A phenylalanine sits in an aspartate-rich loop of the target, signal peptidase I from Bauldia sp., putting an aromatic ring among negative charges. The rounds below mutate a 64-residue minibinder against this protein. All structures and effects on binding come from computation, and none has been measured.

Target sequence: MCATLLMLTLAVTDPAATVFTIPSVSGVPGLMPGDAIVVLSYTAERQPERGDLAVYRGQQDRAVHNVHRIVGLPGERIQMIGGALLIDGEAVERTEVGAYRLPETHGGREDAAGLYRETLPGGVTFETLDIDPDGFLDDTPVFDVPADSYFVLGDNRDNAADSRISAVGAIPRADLAGYVDRVACRGEAGR

Starting binder: MRRQPYDIKLYLPDGDVILFVIDILPREGESAEEKVERHRKQLEYFARRRYRGRPEIKIYPREE

Predicted complex (target, then binder):
């Protein structure tokens, strides 16, 4: 219903846009399961930028699409220390702004996730979740982002298989299909 | 305690192995073994949401 109505509208106003339905929690709170998102392709005039919610193809299954935020650009060094993102050794601004209640506990706890606001170099500001401030992906080695590749993180930091996982790694530019332009409607089924 | 990298291997039922590396930093009063076991529980939860079946998870210090 939500995605069907949106596609009829786009066929009239923006036929180049693609609609996706979000299947996972890795983009919470910005992207909720069941959300219909409008995706625009990268072009010569619109290249990937830091802070984009990028849609990318899976490396093992090219038919699978994933959506995560670009935080590292080609040639940069990315690291997680204590849950903080470091880019070329400098910590990204990160402020705890509240709590986010999740229906499921992590590690047997009945905790609300910490809700943070982060501001990337260049000024993109967004919210992230930290379910366990001492999670297994809160401390990583340094990752060197290859030329023509981008480092992505899910905004739900402890519940995302993103570039911190070797099987995903940095995403080659050729695998970046597009970016989220907007959330057109919220899903009903994921609540 | 000093940061120490640990290798994590997820052995999937279809025969694939997912490898990644994390740093272990125990909390004050926590042993490295206690920290690894807590991360094992987190990894079990993470893997159950990502992969079919029950992956076998092995975590060990990275050799120099």
């Amino acid at each position: 219903m939500c995605a069907t109505l949106l596609m009829l509208t786009l066929a009239v106003t923006d036929p180049a846009a693609t609609v996706f339905t979000i299947p996972s929690v890795s983009g919470v709170p910005g992207l909720m399961p069941g959300d219909a998102i409008v995706v625009l392709s990268y072009t010569a005039e619109r290249q990937p930028e830091r802070g984009d919610l990028a849609v990318y193809r899976g490396q093992q299954d090219r038919a699978v699409h994933n959506v995560h935020r670009i935080v590292g650009l080609p040639g940069e060094r990315i690291q997680m220390i204590g849950g903080a993102l470091l880019i070329d050794g400098e910590a990204v601004e990160r402020t705890e702004v509240g709590a986010y209640r999740l229906p499921e506990t992590h590690g047997g706890r009945e905790d609300a996730a910490g809700l943070y606001r982060e501001t990337l170099p260049g000024g993109v500001t967004f919210e992230t979740l930290d379910i366990d401030p001492d999670g297994f992906l809160d401390d990583t080695p340094v990752f060197d982002v290859p030329a023509d590749s981008y480092f992505v993180l899910g905004d739900n930091r402890d519940n995302a298989a993103d570039s911190r996982i070797s099987a995903v790694g940095a995403i080659p530019r050729a695998d970046l299909a597009g970016y989220v332009d907007r959330v057109a409607c919220r899903g009903e089924a994921g609540r | 305690m000093r940061r120490q990298p640990y290798d994590i291997k997820l052995y999937l039922p279809d025969g694939d192995v997912i490898l990644f590396v994390i740093d272990i930093l125990p909390r004050e009063g926590e042993s490295a073994e206690e920290k690894v076991e807590r991360h094992r529980k987190q990894l079990e939860y993470f893997a159950r949401r990502r992969y079919r079946g029950r992956p076998e998870i092995k975590i060990y210090p990275r050799e120099e």

Each round mutates the incumbent, the best design so far, and is compared with it. Residues numbered above 64 belong to the target, and lower numbers to the binder unless stated otherwise.

## Round 1

What does Val21Met + Tyr45Arg do? Val21 lies in the binder's second strand and Tyr45 in its helix. The starting design cannot be placed reliably on the target, so neither has known contacts.

Result: The predicted effect is positive, and both mutations are kept. Met21 rests against the target's Pro141 and Phe143, a nonpolar patch that plausibly suits its long, flexible side chain. Arg45 lies near the target's Arg109, a pairing of like charges that does not explain the gain. Neither mutation can be credited alone.

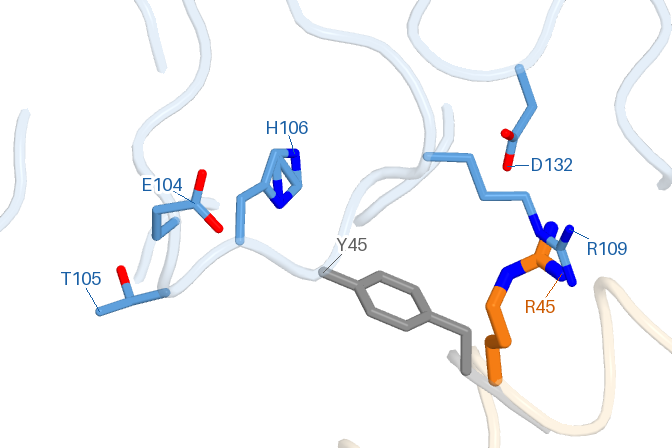
Tyr45Arg is shown near the target's His106, Arg109 and Asp132, with the old side chain gray, the new one orange and target residues blue. Here and below, any dashes link polar atoms that lie close in one sampled model; the text goes by what most predictions agree on, which may be fewer bonds.

## Round 2

How does Leu43Val fare? Leu43, in the helix, lies against the target's Phe136.

Result: The variant is a better predicted binder and becomes the incumbent. Val43 still touches Phe136, Ile8 now joins it, and Arg3 gains a hydrogen bond to the backbone of Thr140. The smaller side chain may let the binder settle more closely around the ring.

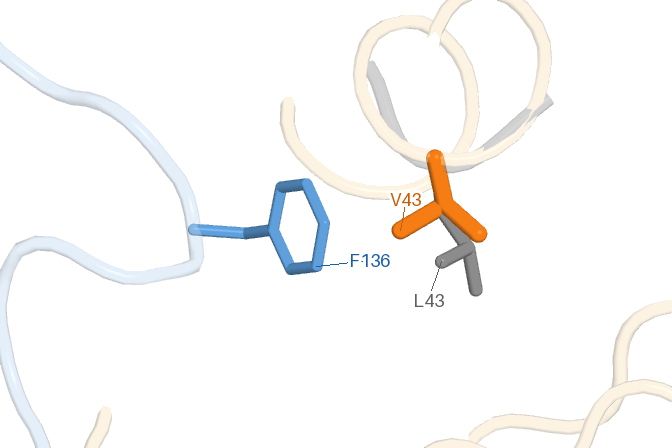
Leu43Val is shown with the target's Phe136.

## Round 3

What follows from Phe20Met? Phe20, in the second strand, contacts the target's Phe136 and Ile165.

Result: Predicted binding is essentially unchanged, and the incumbent stays. Met20 reaches the same partners, while Arg3 loses its packing against Asp139. The position seems to need nonpolar bulk, which need not be aromatic.

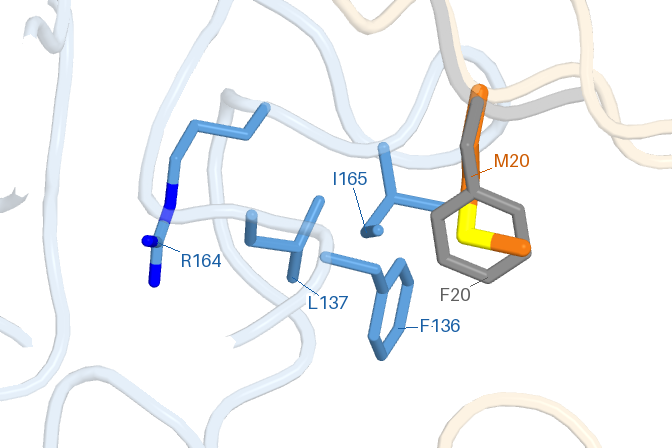
Phe20Met is shown with the target's Phe136, Leu137 and Ile165.

## Round 4

What about Leu12Phe + Arg50Val? Leu12, in the first strand, has no lasting target contact. Arg50, in the helix, hydrogen-bonds to Asn159, including its backbone, and leans on Asn159 and Ala160.

Result: The pair is expected to help and is carried forward. Phe12 remains clear of the target, while Val50 gives up the hydrogen bonds and nestles against Asn159 and Ala161. Phe20 and Phe46 now reach Leu137, and His39 meets Gly135, although Arg27 loses packing with Asp134 and Phe46 with Ala161. A compact residue at 50 may seat the helix better, but Phe12 could also contribute.

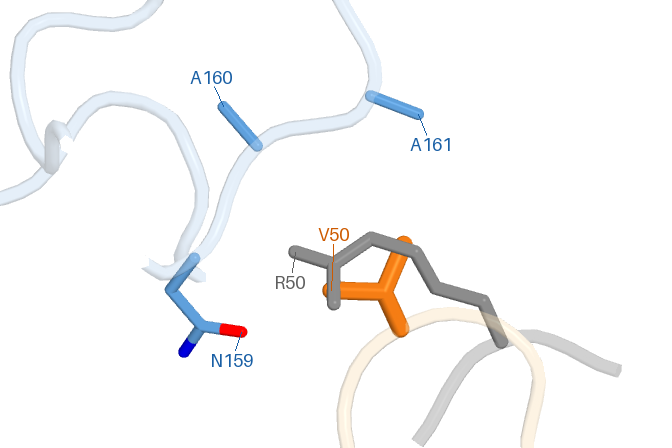
Arg50Val is shown with the target's Asn159, Ala160 and Ala161.

## Round 5

How does Leu19Pro + Phe20Met + Ala32Val compare? Leu19, in the second strand, touches Ser166 and shares a backbone hydrogen bond with it. Phe20 contacts Phe136, Leu137 and Ile165, while Ala32, in the helix, has no regular partner on the target.

Result: This is a better predicted binder, so all three mutations stay. Pro19 preserves the Ser166 contacts, Met20 keeps Phe136 and Ile165 but not Leu137, and Val32 stays off the target. Met21's packing on Phe143 shows up as a gain, and His39 leaves Gly135. Since Phe20Met alone was neutral earlier, proline stiffening the strand is one possible cause, though the contacts do not settle it.

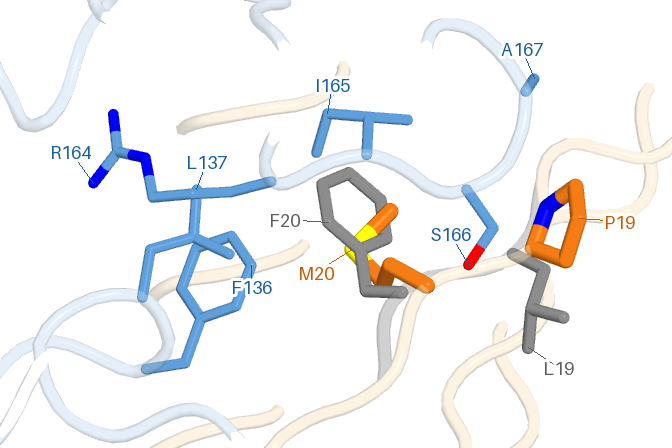
Leu19Pro and Phe20Met are shown with the target's Phe136, Ile165 and Ser166.

## Round 6

What happens with Ile22Asn + Phe46Ser + Val50Thr? Ile22, in the second strand, touches Phe136. Phe46 reaches from the helix to Phe136, Leu137, Asp158, Ala160 and Ile165, and Val50 meets Asn159 and Ala161.

Result: The predicted effect is strongly negative, and the variant is discarded. It no longer has a dependable placement on the target. Every mutation swaps a nonpolar side chain for a polar one, which probably dismantles the hydrophobic center of the interface.

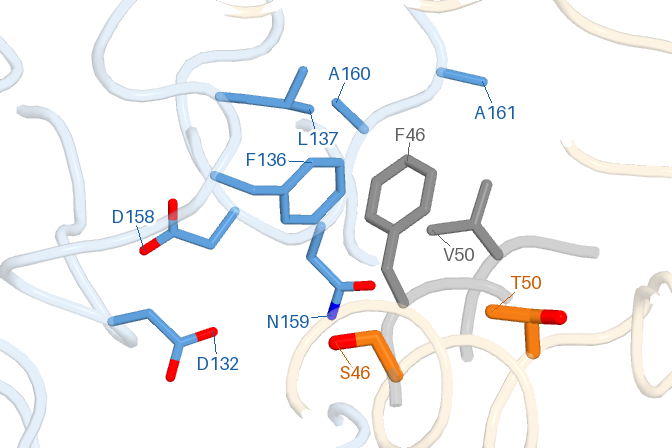
Phe46Ser and Val50Thr are laid onto the earlier design's pose, near the target's Phe136, Leu137, Asn159 and Ala161.

## Round 7

Where does Arg3Gln + Val50Gln lead? Arg3, in a loop, lies along Asp139, forms a salt bridge with it and hydrogen-bonds to the Thr140 backbone. Val50 sits against Asn159 and Ala161.

Result: These mutations are expected to hurt and are dropped. Gln3 only grazes Gln79, Ile81 and Asp139. Gln50 hydrogen-bonds to Asn159 and touches Ala160, much as Arg50 did, and Arg27 regains packing with Asp134. The lost salt bridge, the longer polar residue at 50, or both may be responsible.

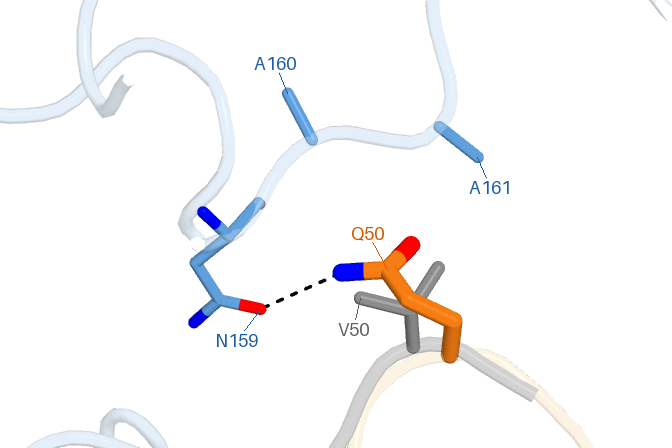
Val50Gln is shown with the target's Asn159, Ala160 and Ala161.

## Round 8

What comes of Met21Val + Arg27Lys? Met21 covers Pro141 and Phe143, and Arg27, in a loop, forms a salt bridge with Asp134.

Result: The predicted effect is neutral, leaving the incumbent in place. Val21 reaches only Pro141, and Ile8 slips off Phe136. Lys27 keeps the salt bridge and also packs against Asp134. Either positive residue appears to serve at 27, and the Phe143 contact looks dispensable here.

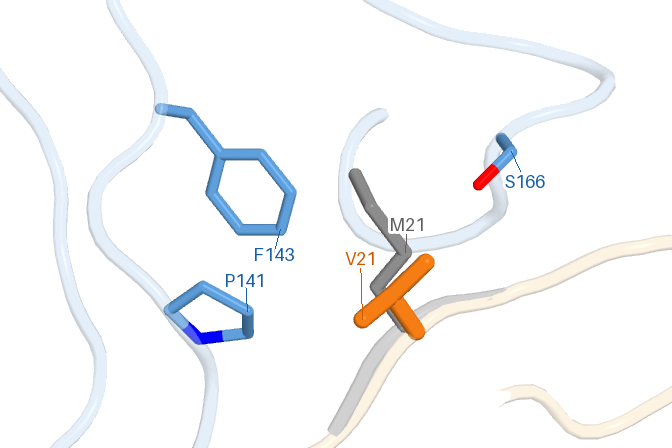
Met21Val is shown with the target's Pro141 and Phe143.

## Round 9

How does the design take Arg49Lys + Tyr51Arg? Both sites are in the helix. Arg49 touches Asn159 and hydrogen-bonds to it and to the Asp158 backbone. Tyr51 rests on the target's Gln60 and hydrogen-bonds to it.

Result: The variant is a much poorer predicted binder and is set aside. Lys49 holds on to Asn159 but loses the Asp158 bond, and Arg51 scarcely reaches the target's Gln60. Phe46 trades Asp158 for Ala161, and Val50 leaves Asn159. Losing the tyrosine's flat ring and hydroxyl may loosen this end of the helix, though its effect is not isolated.

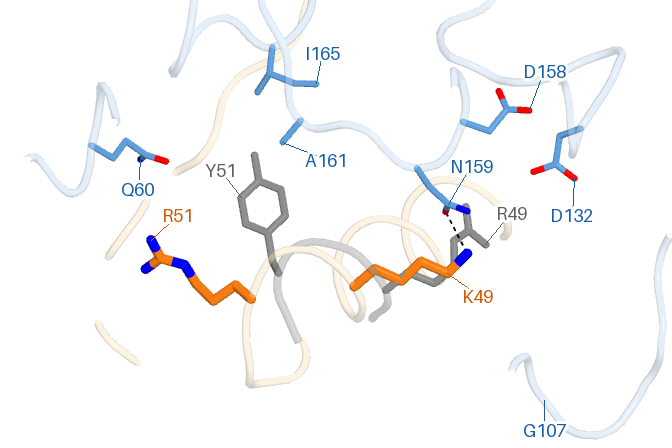
Arg49Lys and Tyr51Arg are shown with the target's Gln60, Asp158 and Asn159.

## Round 10

What is the effect of Arg3Met + Phe46Val? Arg3 engages Asp139 and Thr140, while Phe46 spans Phe136, Leu137, Asp158, Ala160 and Ile165.

Result: The pair is expected to hurt badly, and the incumbent stands. No trustworthy binding arrangement emerges. Methionine cannot form the salt bridge, and valine, though nonpolar, is probably too short to fill the ring's space.

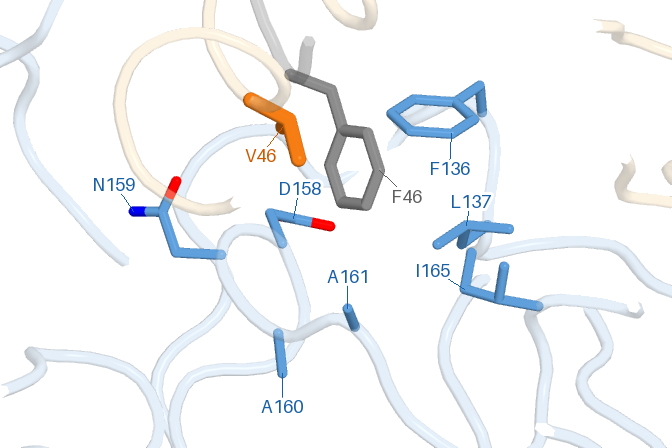
Phe46Val is shown with the target's Phe136, Leu137, Ala160 and Ile165.

## Round 11

What does Arg3Leu + Arg27Gln + Phe46Val bring? The arginines pair with Asp139 and Asp134 respectively, and Phe46 lies between the loops bearing Phe136 and Ile165.

Result: Again the predicted effect is severely negative, and nothing is kept. The binder's position is too uncertain to assign contacts. Removing charges that complement the acidic loop while shrinking residue 46 likely costs both electrostatic attraction and packing.

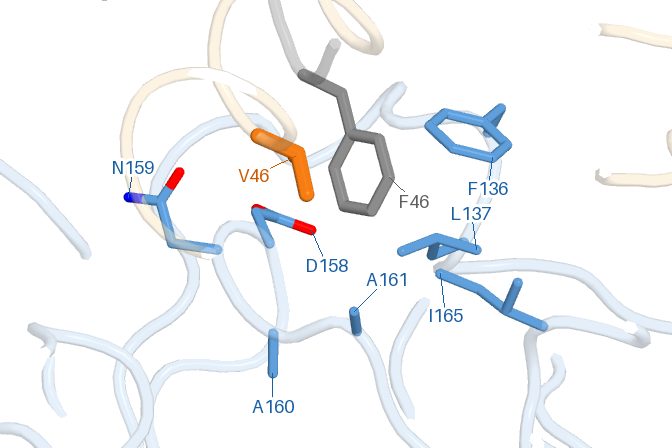
Phe46Val is shown among the target's Phe136, Leu137, Asp158 and Ile165.

## Round 12

And Ile18Val + Pro55Ala? Ile18, in the second strand, just brushes the target's Gln60, Ile165 and Ala167. Pro55, in a loop, makes no persistent target contact.

Result: Little changes in predicted binding, so neither mutation is adopted. Val18 skims the target's Gln60 and Ile165, and Ala55 stays away. Tyr51 picks up Ala161 as Phe46 loses Asp158. Both mutated sites appear peripheral.

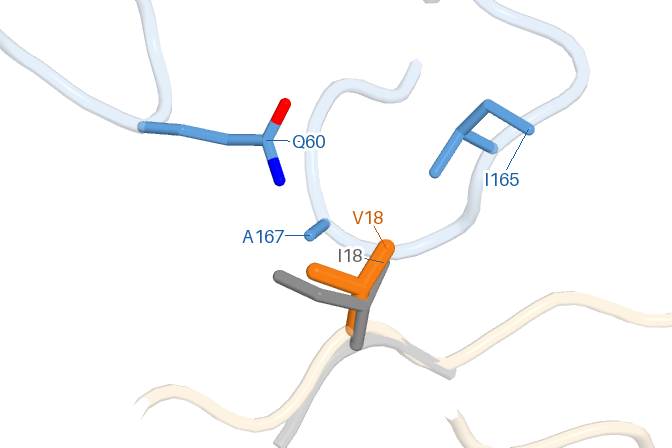
Ile18Val is shown with the target's Gln60, Ile165 and Ala167.

## Round 13

How does Arg27Lys + Lys35Met + Phe46Met turn out? Arg27 and the helix residue Lys35 both form salt bridges with Asp134. Phe46 packs against Phe136, Leu137, Ile165 and their neighbors.

Result: A far poorer predicted binder emerges, with no reliable placement, and it is rejected. Lys27 was tolerated in round 8, so suspicion falls on the charge lost at 35 and the ring lost at 46. Flexible methionine may be a poor substitute for a broad, rigid ring.

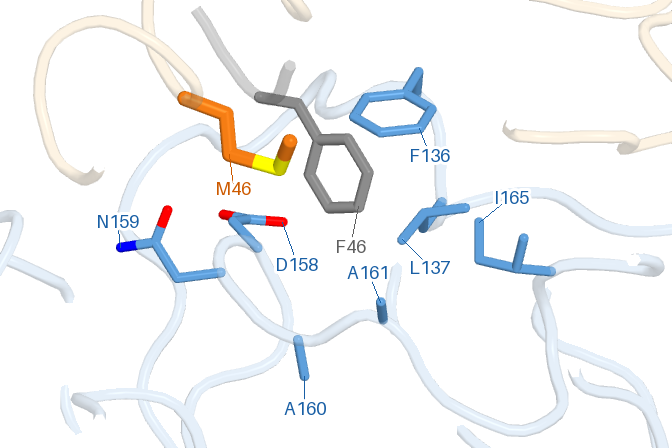
Phe46Met is shown with the target's Phe136, Leu137, Ala160 and Ile165.

## Round 14

What does Ile18Val + Leu25Val + Arg49Ile do? Ile18 makes only glancing contacts, and the loop residue Leu25 has no steady ones. Arg49 touches Asn159 and hydrogen-bonds to it and to the Asp158 backbone.

Result: The predicted effect is positive, making this the new incumbent. Val18 stays marginal, the binder's Val25 now meets Asp139, and Ile49 packs against Gly107 and Asn159. Pro19 gains Ala167, while Phe46 loses Asp158. Val18 made little difference in round 12, so the new packing at 25 or 49 is the likelier cause. Arg49's hydrogen bonds appear expendable, which also points toward Tyr51Arg as the trouble in round 9.

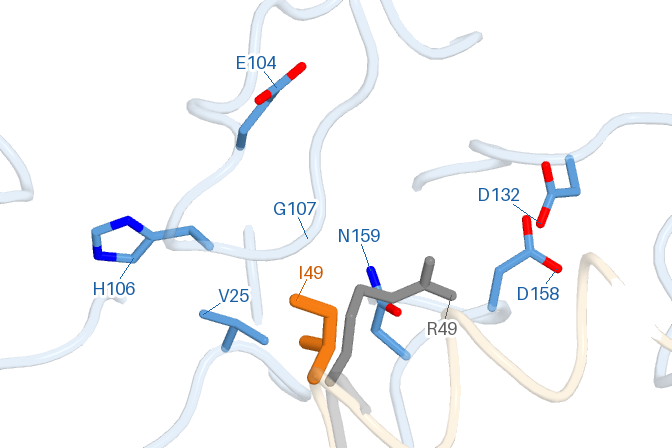
Arg49Ile is shown with the target's Gly107, Asp158 and Asn159.

## Round 15

What follows from Met20Leu? Met20 lies against Phe136 and Ile165.

Result: The predicted effect is negligible, and Met20 stays. Leu20 keeps both partners, although packing lapses between Ile8 and Phe136, Met21 and Phe143, and Asp23 and Thr140. As in round 3, one sizable nonpolar residue seems to serve as well as another.

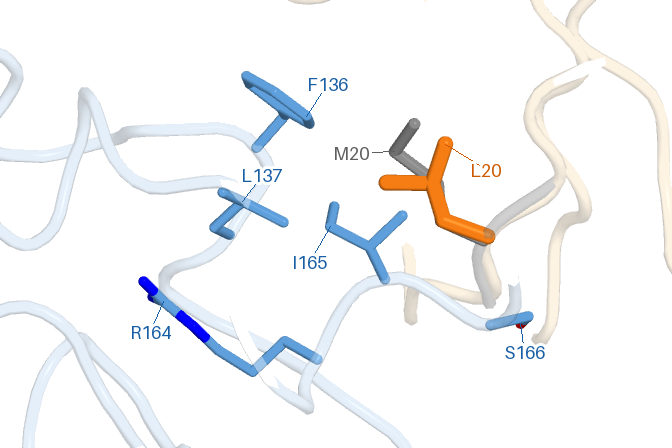
Met20Leu is shown with the target's Phe136 and Ile165.

## Round 16

How does Arg27Lys + Arg38Lys fare? Arg27 and the helix residue Arg38 both form salt bridges with Asp134, and Arg27 also packs against it.

Result: The pair is expected neither to help nor to hurt, so the incumbent is retained. Lys27 preserves the contacts, whereas Lys38 no longer holds the target. Lys27 and Lys35 may supply enough positive charge around Asp134.

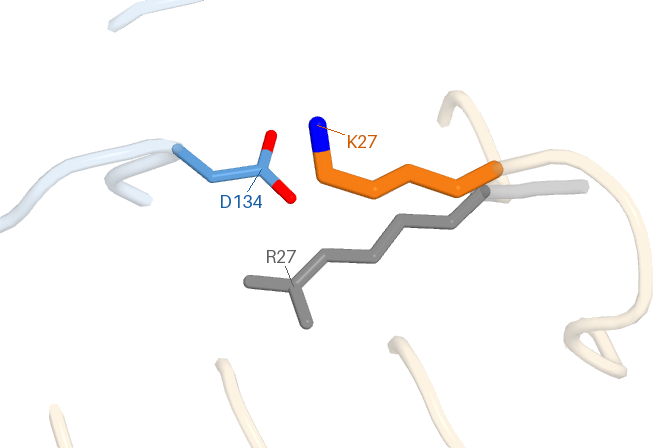
Arg27Lys is shown with the target's Asp134.

## What the target wants

The best design comes from round 14 and carries the mutations of rounds 1, 2, 4, 5 and 14. It is a far better predicted binder than the start, with a confidently modelled interface.

Final binder: MRRQPYDIKLYFPDGDVVPMMIDIVPREGESVEEKVERHRKQVERFARIVYRGRPEIKIYPREE

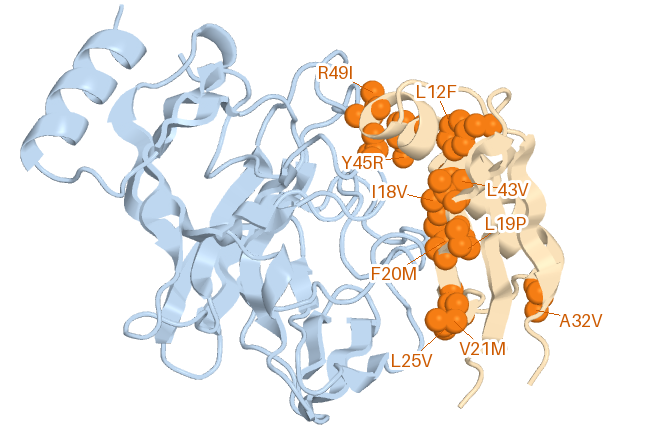
The whole final complex is shown with the target pale blue, the binder pale orange and side chains that differ from the start as orange spheres.

The predictions favor a largely nonpolar cradle for the target's Phe136, formed by the binder's Ile8, Met20, Ile22, His39, Gln42, Val43 and Phe46. Valine is preferred to leucine at 43, while 20 accepts phenylalanine, methionine or leucine. Phe46 also reaches Leu137, Ala160 and Ile165. Every variant replacing it lost its placement, although each carried other mutations too.

Around this center, the favored designs offer positive charges to the target's aspartates: Arg3 to Asp139, Arg45 to Asp132, and arginine or lysine at 27, with Lys35 and the more dispensable Arg38, to Asp134. The binder's Pro19 and Asp23 add backbone hydrogen bonds to Ser166 and Asp139 respectively. Near Asn159, the predictions lean toward branched nonpolar residues at 49 and 50, with Tyr51 against the target's Gln60.

The changes to avoid, judging from combined mutations, are removing the ring at 46 or 51, making 22 or 50 polar, and neutralizing the charge at 3 or 35.